# Changing a helical minibinder against a DUF2240 family protein

The target is a DUF2240 family protein from Thermoplasmata, or possibly one domain of it. The binding site lies toward its C-terminus, where hydrophobic helical surfaces sit beside a histidine-bearing loop and several charged side chains.

Target sequence: MNELKTLVAFVFQRSGKEKMKEKDFYMLLSFELGWLTPGEGLKVIEKAIEENLMERENGELRPTFDHKSEEIPLGFTFNREMLGEMEGDLFTRICAKIVNDGGTGEKKVRGEIQRMAERLHVYPEVAALVVARKNNIDIGEFMDEAKRFVEES

Starting binder: MSELKEAKKKLQEKMLSLLKLLIRYHERISENGGPDEEEIKELKEAFEEAEKEYEKELKKLEEEEKKESQ

Computed backbone of the complex, before any changes:
């Protein structure tokens, strides 16, 4: 089902709180549970907010749904593989950001990226960054990952 | 084979360097009155140098592709 929703419910059920600081949330996932790194925990927070499963108010998080009634499967865990499946690959995430922030259709964006990759003789992932920048979309969050992607190619 | 792969990889690295400079320029514009004349000059020079490096790597890639076809 929706593992992210289950994760949010799990964290708040475990804490017994109706809201918590962002630091407490990602430190639970990383330090206490050992499921994710702190950085991966931060990605969970942003994804959960993006999907309207949590809201952020003054540095505190609260679930937007009835987390107390959510059923948590016995032996439930959440790992980076599950997080990766939600995040998608580099190309897909850059493309999604262009669509979401730029208000342009996915098919048009993908076509523009393909043409750019051909024109500049670069990988589709790098071309996606060029297209995003051309459309004044913030790509800083992708630059370190893109560098590693190229290094590992 | 390995030389073609390396040329492709270097071309990507040069494009990422260009993007990083553009990001830095955008960030600086957004801060406290933006960059002064000296910063603008330095950024323009860095961008021009990065463009030359990209063009150089593109030429190398084209040469390596030619060797593969022979």
């Amino acid at each position: 089902m929706n593992e992210l929703k289950t994760l949010v419910a799990f964290v708040f059920q475990r804490s017994g709180k109706e809201k918590m600081k962002e630091k407490d949330f990602y430190m639970l996932l990383s330090f206490e549970l050992g499921w994710l790194t702190p950085g991966e925990g931060l990605k969970v927070i942003e994804k959960a907010i993006e999907e309207n499963l949590m809201e952020r108010e003054n540095g505190e998080l609260r679930p937007t749904f009835d987390h107390k009634s959510e059923e948590i499967p016995l032996g439930f865990t959440f790992n980076r593989e599950m997080l990766g499946e939600m995040e998608g690959d580099l190309f897909t995430r850059i493309c999604a950001k262009i669509v979401n922030d730029g208000g342009t259709g996915e098919k048009k964006v993908r076509g523009e990226i393909q043409r750019m990759a051909e024109r500049l003789h670069v990988y589709p992932e790098v071309a996606a960054l060029v297209v995003a920048r051309k459309n004044n979309i913030d790509i800083g969050e992708f630059m370190d990952e893109a560098k590693r992607f190229v290094e590992e190619s | 084979m390995s030389e073609l792969k390396e040329a492709k990889k270097k071309l990507q690295e040069k494009m990422l360097s260009l993007l990083k400079l553009l990001i830095r320029y955008h960030e600086r514009i957004s801060e406290n009155g933006g960059p002064d004349e000296e910063e603008i000059k330095e950024l323009k020079e860095a961008f021009e140098e990065a463009e030359k490096e990209y063009e150089k790597e593109l030429k190398k890639l084209e040469e390596e592709e030619k060797k593969e076809s022979q």

The 70-residue binder has two helices. In the starting model, the first lies along the site, while the second meets the target at Leu120 and His121. Throughout, residues numbered above 100 are the target's, and all others are the binder's.

Every structure here is computed, and the effect of each change is inferred from those predictions rather than measured.

## Round 1: K5R/Q12S/L58D

Binder Lys5 grazes target Ser153, and Leu58 rests against His121. Gln12 packs against Val122, Tyr123 and Val150 and hydrogen-bonds to the Tyr123 backbone.

These changes produce weaker predicted binding, so the starting design remains the running best. Ser12 keeps the hydrogen bond but loses Val122, Asp58 only skims His121, and Arg5 brushes Tyr123. Met15 also loses Val122, and Leu16 loses Met143. Thinner hydrophobic packing may be the cost, despite new loop contacts from Lys8 and Lys9.

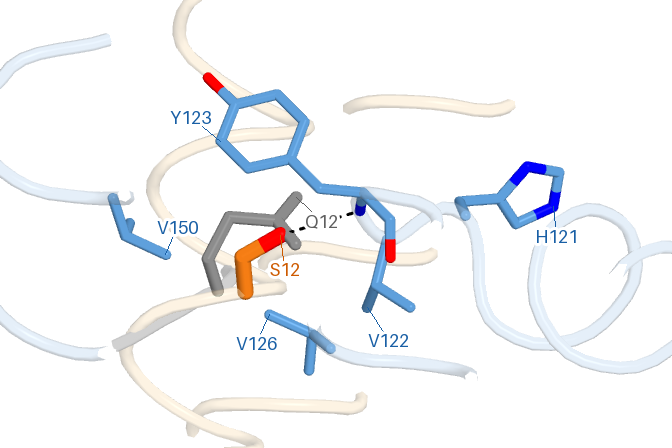
Q12S near target Val122, Tyr123 and Val150, with the old side chain gray, the new one orange and target residues blue. Dashes in these pictures mark polar contacts in a single prediction; the text counts only contacts that most of the models share.

## Round 2: L22Q/Y54V

Leu22 lies against target Arg133, and Tyr54 hydrogen-bonds to the Leu120 backbone.

The variant's predicted affinity comes out far behind the running best, and the model cannot place it reliably. Valine has no hydroxyl for that bond, and glutamine may suit the aliphatic stem of Arg133 less well than leucine. Either could matter.

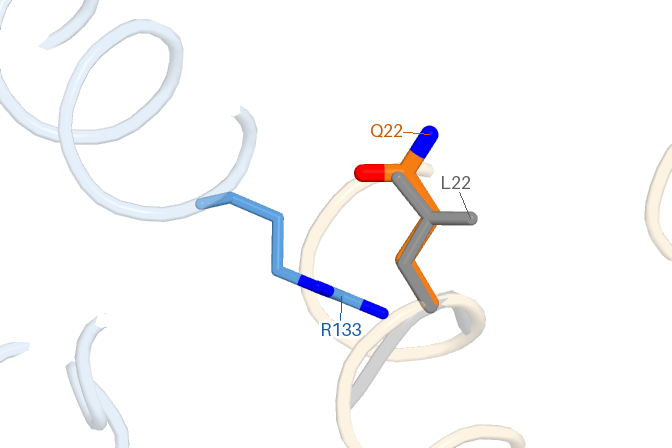
L22Q beside target Arg133.

## Round 3: K8Q/Q12T/L61Y

Lys8 and Leu61 make only glancing contact with target Tyr123 and His121, respectively. Gln12 sits between the loop and Val150.

With these changes, modelled binding rises, and all three are carried forward. Thr12 retains glutamine's contacts and adds Val126. Gln8 packs against Val122 and Tyr123, and Tyr61 meets His121, from which Leu11 and Leu58 ease away. Lys9 gains Tyr123, and Glu13 gains Val150. Threonine's pairing of hydroxyl and methyl plausibly suits a spot with both backbone and valines, although the credit is shared.

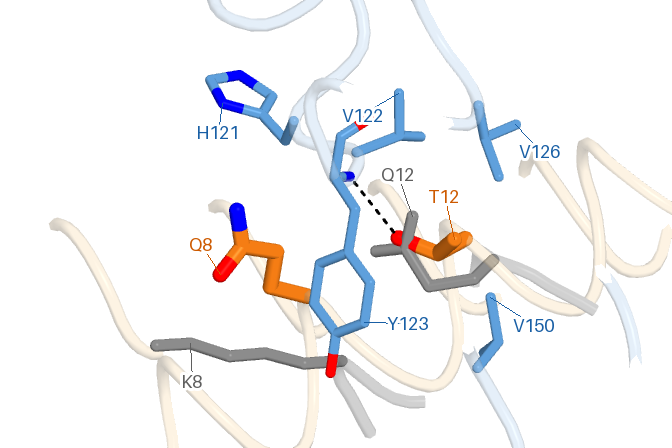
Q12T and K8Q among target Val122, Tyr123, Val126 and Val150.

## Round 4: L11V/Y61Q

Leu11 lightly contacts target Leu120, His121 and Val122, while Tyr61 leans on His121.

In the prediction, this pair appears to compromise binding severely. Val11 packs against His121, but Gln61 finds no lasting partner. Tyr54 gives up its backbone hydrogen bond for contact with His121, and Phe47 meets Leu120. Losing the ring at 61 may let the second helix settle less favorably.

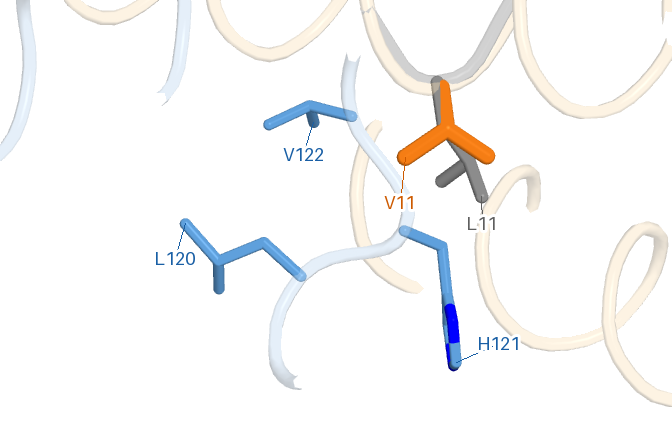
L11V beside target Leu120, His121 and Val122.

## Round 5: L11Y/I23V

Leu11 borders the target loop, and Ile23 covers Ile139 and Met143.

The computed change in binding is a large decrease, with no dependable bound structure. Tyrosine may crowd the loop, while the shorter valine may leave a gap in the hydrophobic patch.

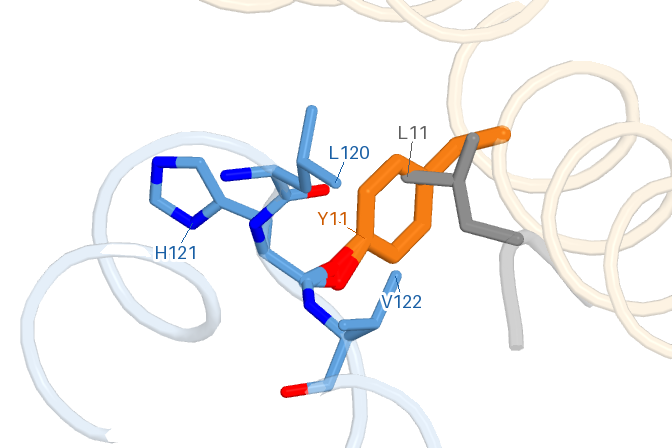
L11Y next to target Leu120, His121 and Val122.

## Round 6: L16E/L22V/H26S

Leu16 nestles among target Val126, Met143, Ala146 and Val150. Leu22 has a backbone hydrogen bond to Arg133, against which His26 packs.

The result is much weaker predicted binding and an uncertain placement. Burying glutamate's charge among nonpolar side chains is a likely penalty, though both Arg133 partners also shrink.

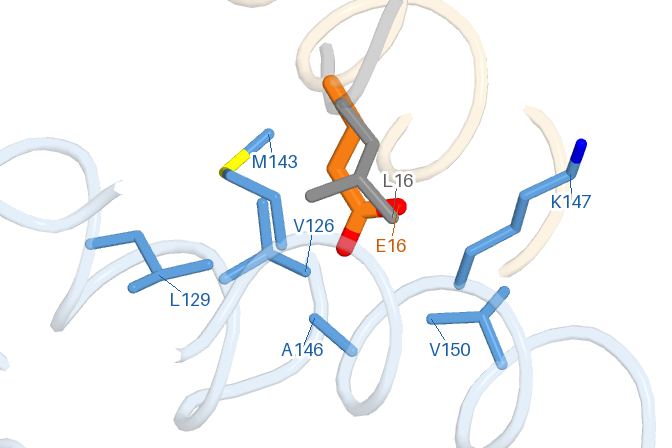
L16E, overlaid on the earlier design's pose, near target Val126, Met143, Ala146 and Val150.

## Round 7: K9Y/T12K/L19M

Lys9 touches target Tyr123 and Val150 and hydrogen-bonds to the backbones of Glu151 and Ser153. Thr12 binds the Tyr123 backbone, and Leu19 contacts Leu129, Val130 and Arg133.

Expected affinity falls well short of the running best, and no convincing complex emerges. Lysine at 12 would put a charge among valines, and tyrosine at 9 may not reproduce the hydrogen bonds. The milder methionine change cannot be judged separately.

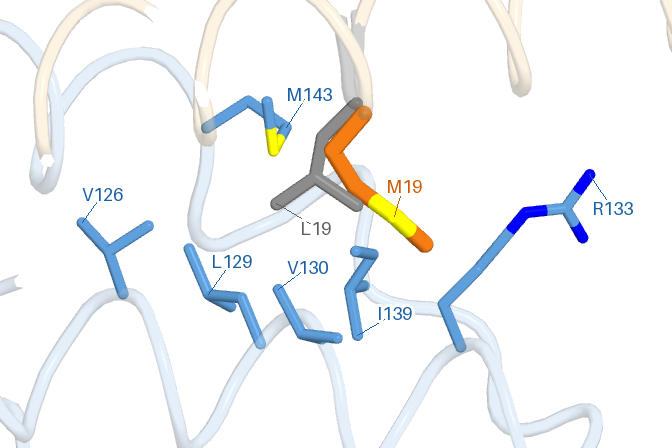
L19M, superimposed on the earlier pose, near target Leu129, Val130 and Arg133.

## Round 8: L16A/K20Y/L58G

Leu16 fills the patch between target Val126 and Met143. Lys20 just reaches Met143, and Leu58 skims His121.

Binding drops sharply, according to the model. Ala16 only grazes Val126 and Met143, Tyr20 packs against Met143 and Lys147, and Gly58 stays marginal. The new ring apparently cannot make up for the lost leucine packing, and glycine may also loosen the second helix.

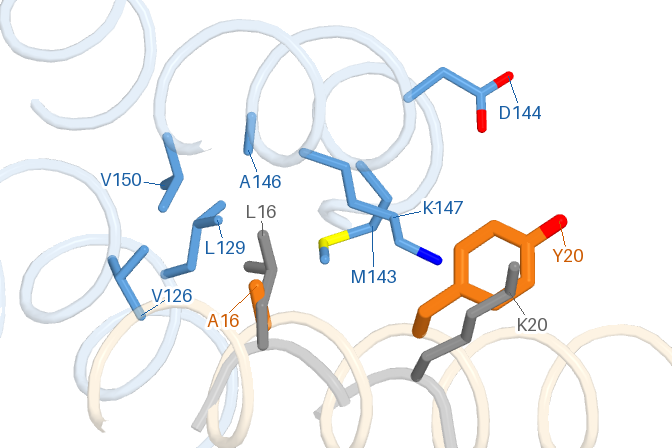
L16A and K20Y facing target Val126, Met143 and Lys147.

## Round 9: T12F/L22D

Thr12 is enclosed by target Val122, Tyr123, Val126 and Val150, and Leu22 has its backbone bond to Arg133.

The prediction suggests that this pair badly undermines binding, leaving the pose unresolved. Phenylalanine is probably too bulky here and has no hydroxyl. Any attraction between Asp22 and Arg133 does not rescue the variant.

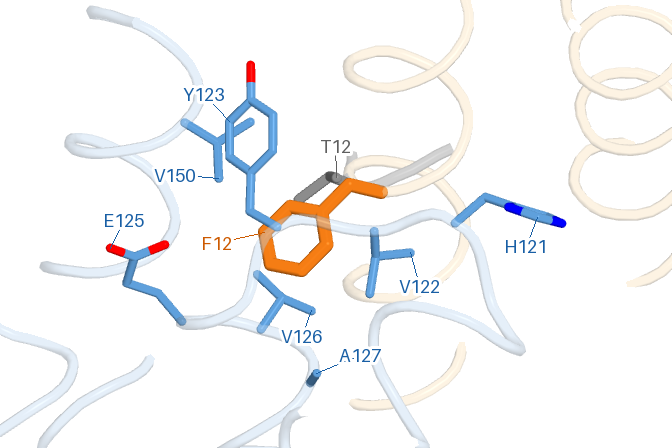
T12F, placed on the earlier pose, among target Val122, Tyr123, Val126 and Val150.

## Round 10: K9L/E13K/L19A

Lys9 hydrogen-bonds to the target's C-terminal backbone, Glu13 touches Val150, and Leu19 spans Leu129, Val130 and Arg133.

Predicted binding shows a steep decrease. Leu9 keeps only Tyr123, Lys13 still meets Val150, and Ala19 merely brushes Met143. The lost hydrogen bonds and the hollow left at 19 are both plausible causes.

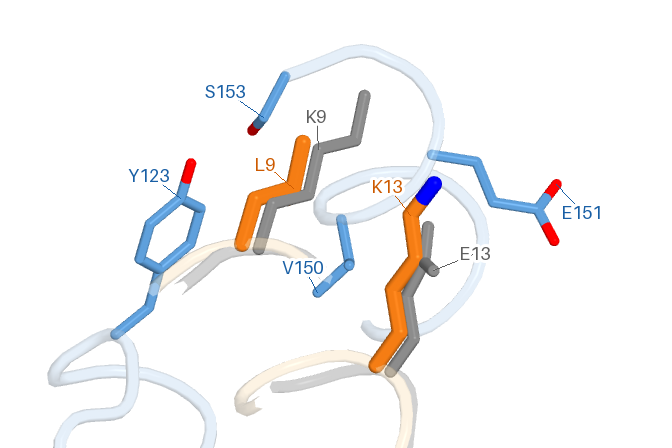
K9L and E13K near target Tyr123, Val150, Glu151 and Ser153.

## Round 11: Q8Y/I23W/L58Q

Gln8 rests on target Val122 and Tyr123, Ile23 on Ile139 and Met143, and Leu58 at the edge of His121.

This combination yields far weaker modelled binding. Tyr8 adds His121 and a hydrogen bond to the Val122 backbone, while Gln58 remains peripheral. Trp23 trades isoleucine's partners for Gly140 and a hydrogen bond to Asp138. Glu27 now lies near the similarly charged Asp138, and Leu16 loses Val126. The new bonds seem a poor exchange for hydrophobic fit.

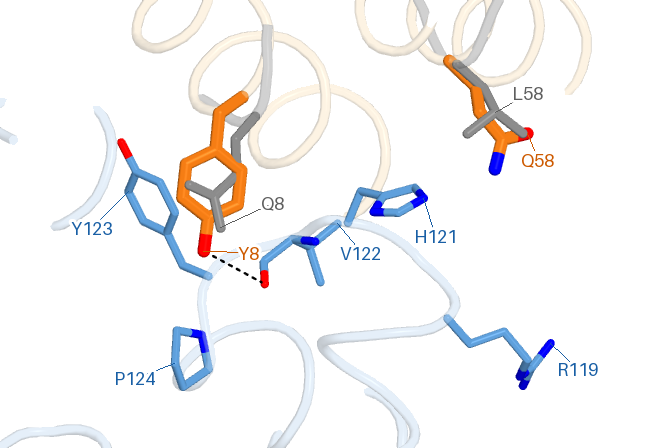
Q8Y and L58Q around target Arg119, His121, Val122 and Tyr123.

## Round 12: S17A/H26D/A50V

His26 packs against target Arg133. Neither Ser17 nor Ala50 has a consistent target contact.

Predicted affinity comes out ahead, making this the running best. Asp26 forms a salt bridge with Arg133, the likeliest source of the gain, even as Leu16 loses Val126 and Leu19 loses Arg133. Ala17 and Val50 stay off the interface but might help the binder's own fold.

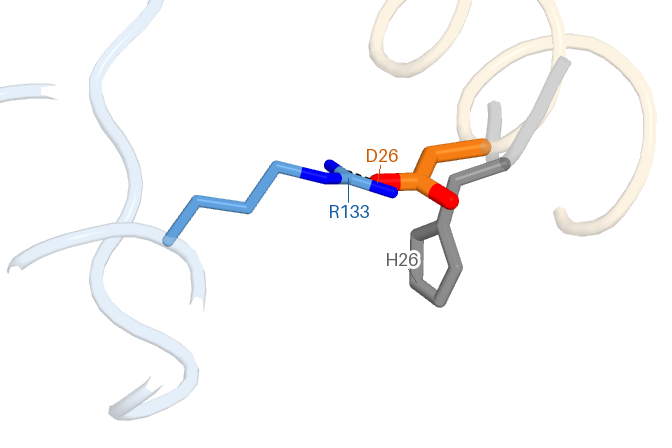
H26D beside target Arg133.

## Round 13: T12V/L19Q/L22M

Thr12 holds its hydrogen bond to target Tyr123. Leu19 now covers Leu129, Val130 and Ile139, and Leu22 leans on Arg133.

Computed binding drops steeply, and the binder's position becomes uncertain. Valine matches threonine's shape without its hydroxyl, and glutamine brings an amide into a nonpolar patch. Either may hurt, and methionine's part is unclear.

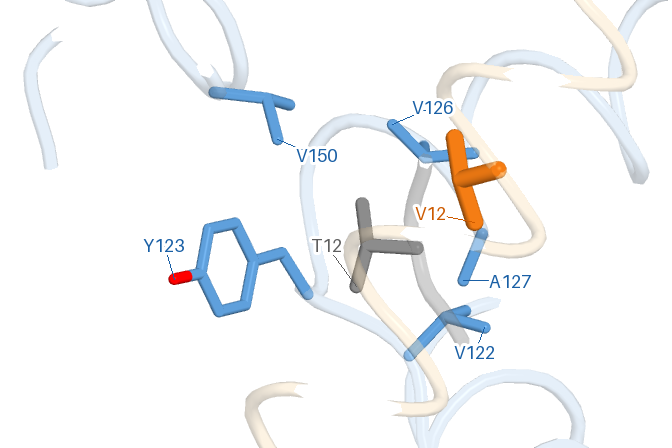
T12V, overlaid on the earlier pose, near target Val122, Tyr123, Val126 and Val150.

## Round 14: Q8D/L16F/I23K

Gln8 contacts target Val122 and Tyr123, Leu16 contacts Met143, Ala146 and Lys147, and Ile23 contacts Ile139 and Met143.

The model indicates greatly impaired binding and offers no trustworthy pose. Two charges arrive at packing positions, and phenylalanine, although hydrophobic, may overfill leucine's space.

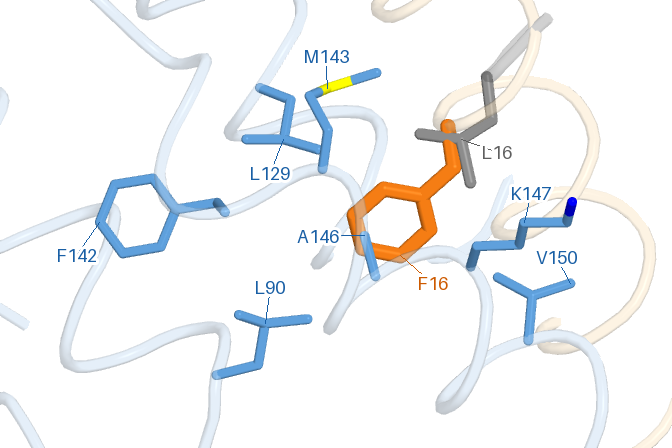
L16F, set on the earlier pose, near target Met143, Ala146 and Lys147.

## Round 15: L11A/L58K

Leu11 now packs against target His121, which Leu58 only grazes.

The predicted change in binding is an increase, and both changes are kept. Ala11 touches the loop lightly, Lys58 packs against His121, and Glu62 gains both packing and a hydrogen bond there. A smaller residue at 11 may give the second helix room to engage the histidine.

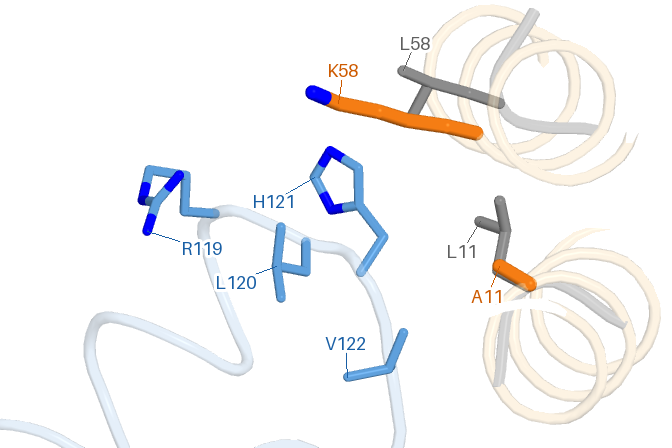
L11A and L58K around target Leu120, His121 and Val122.

## Round 16: E3K/K20A

Glu3 has no regular target partner, and Lys20 sits near the positive charge of target Lys147.

This pair leaves predicted binding about the same, so the running best stands. Lys3 stays clear of the target, and Ala20 brushes Met143. Removing the apparent repulsion brings no evident benefit, perhaps because flexible lysines can avoid each other.

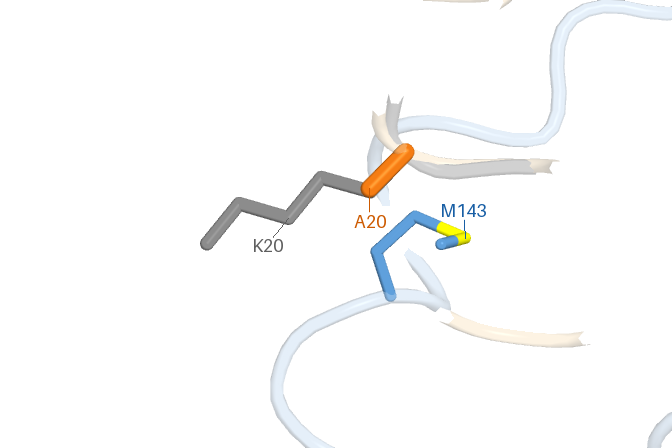
K20A beside target Met143.

## The best design

The round 15 design is the best overall, carrying K8Q/L11A/Q12T/S17A/H26D/A50V/L58K/L61Y. Its interface is confidently modelled, and its predicted binding is far stronger than the starting design's.

Final binder: MSELKEAQKKATEKMLALLKLLIRYDERISENGGPDEEEIKELKEAFEEVEKEYEKEKKKYEEEEKKESQ

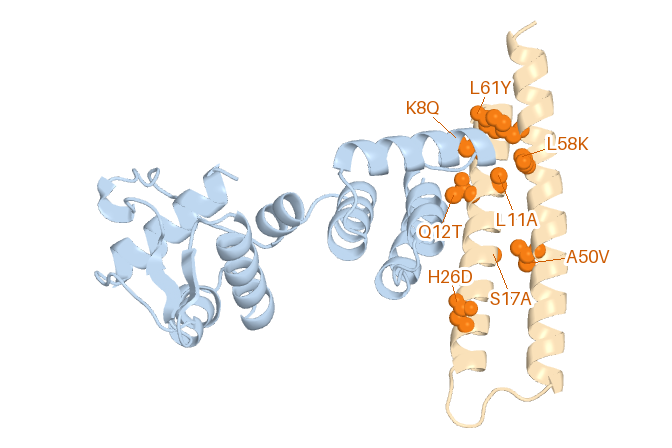
The final complex, with the target pale blue, the binder pale orange and side chains differing from the start as orange spheres.

## What this target wants

Because changes always came in groups, the preferences for single positions are inferences. The predictions favor a hydrophobic stripe on the first helix, with Met15, Leu16, Leu19 and Ile23 covering the target from Leu120 and Val130 across to Ile139 and Met143. Met15 was never varied, but every variant altering 16, 19 or 23 fared much worse, as did every one replacing Leu22 beside Arg133.

Around that stripe, the predictions favor well-placed polar groups: threonine at 12 for the Tyr123 backbone and nearby valines, lysine at 9 for the C-terminal backbone, and aspartate at 26 for Arg133. At the loop, they favor Gln8, a small residue at 11, Tyr54 bonding to the Leu120 backbone, and Lys58, Tyr61 and Glu62 gathered around His121.

They argue against charges, cavities or large rings within the stripe, against bulky or hydroxyl-free residues at 12, and against giving up hydrophobic packing merely to add a hydrogen bond.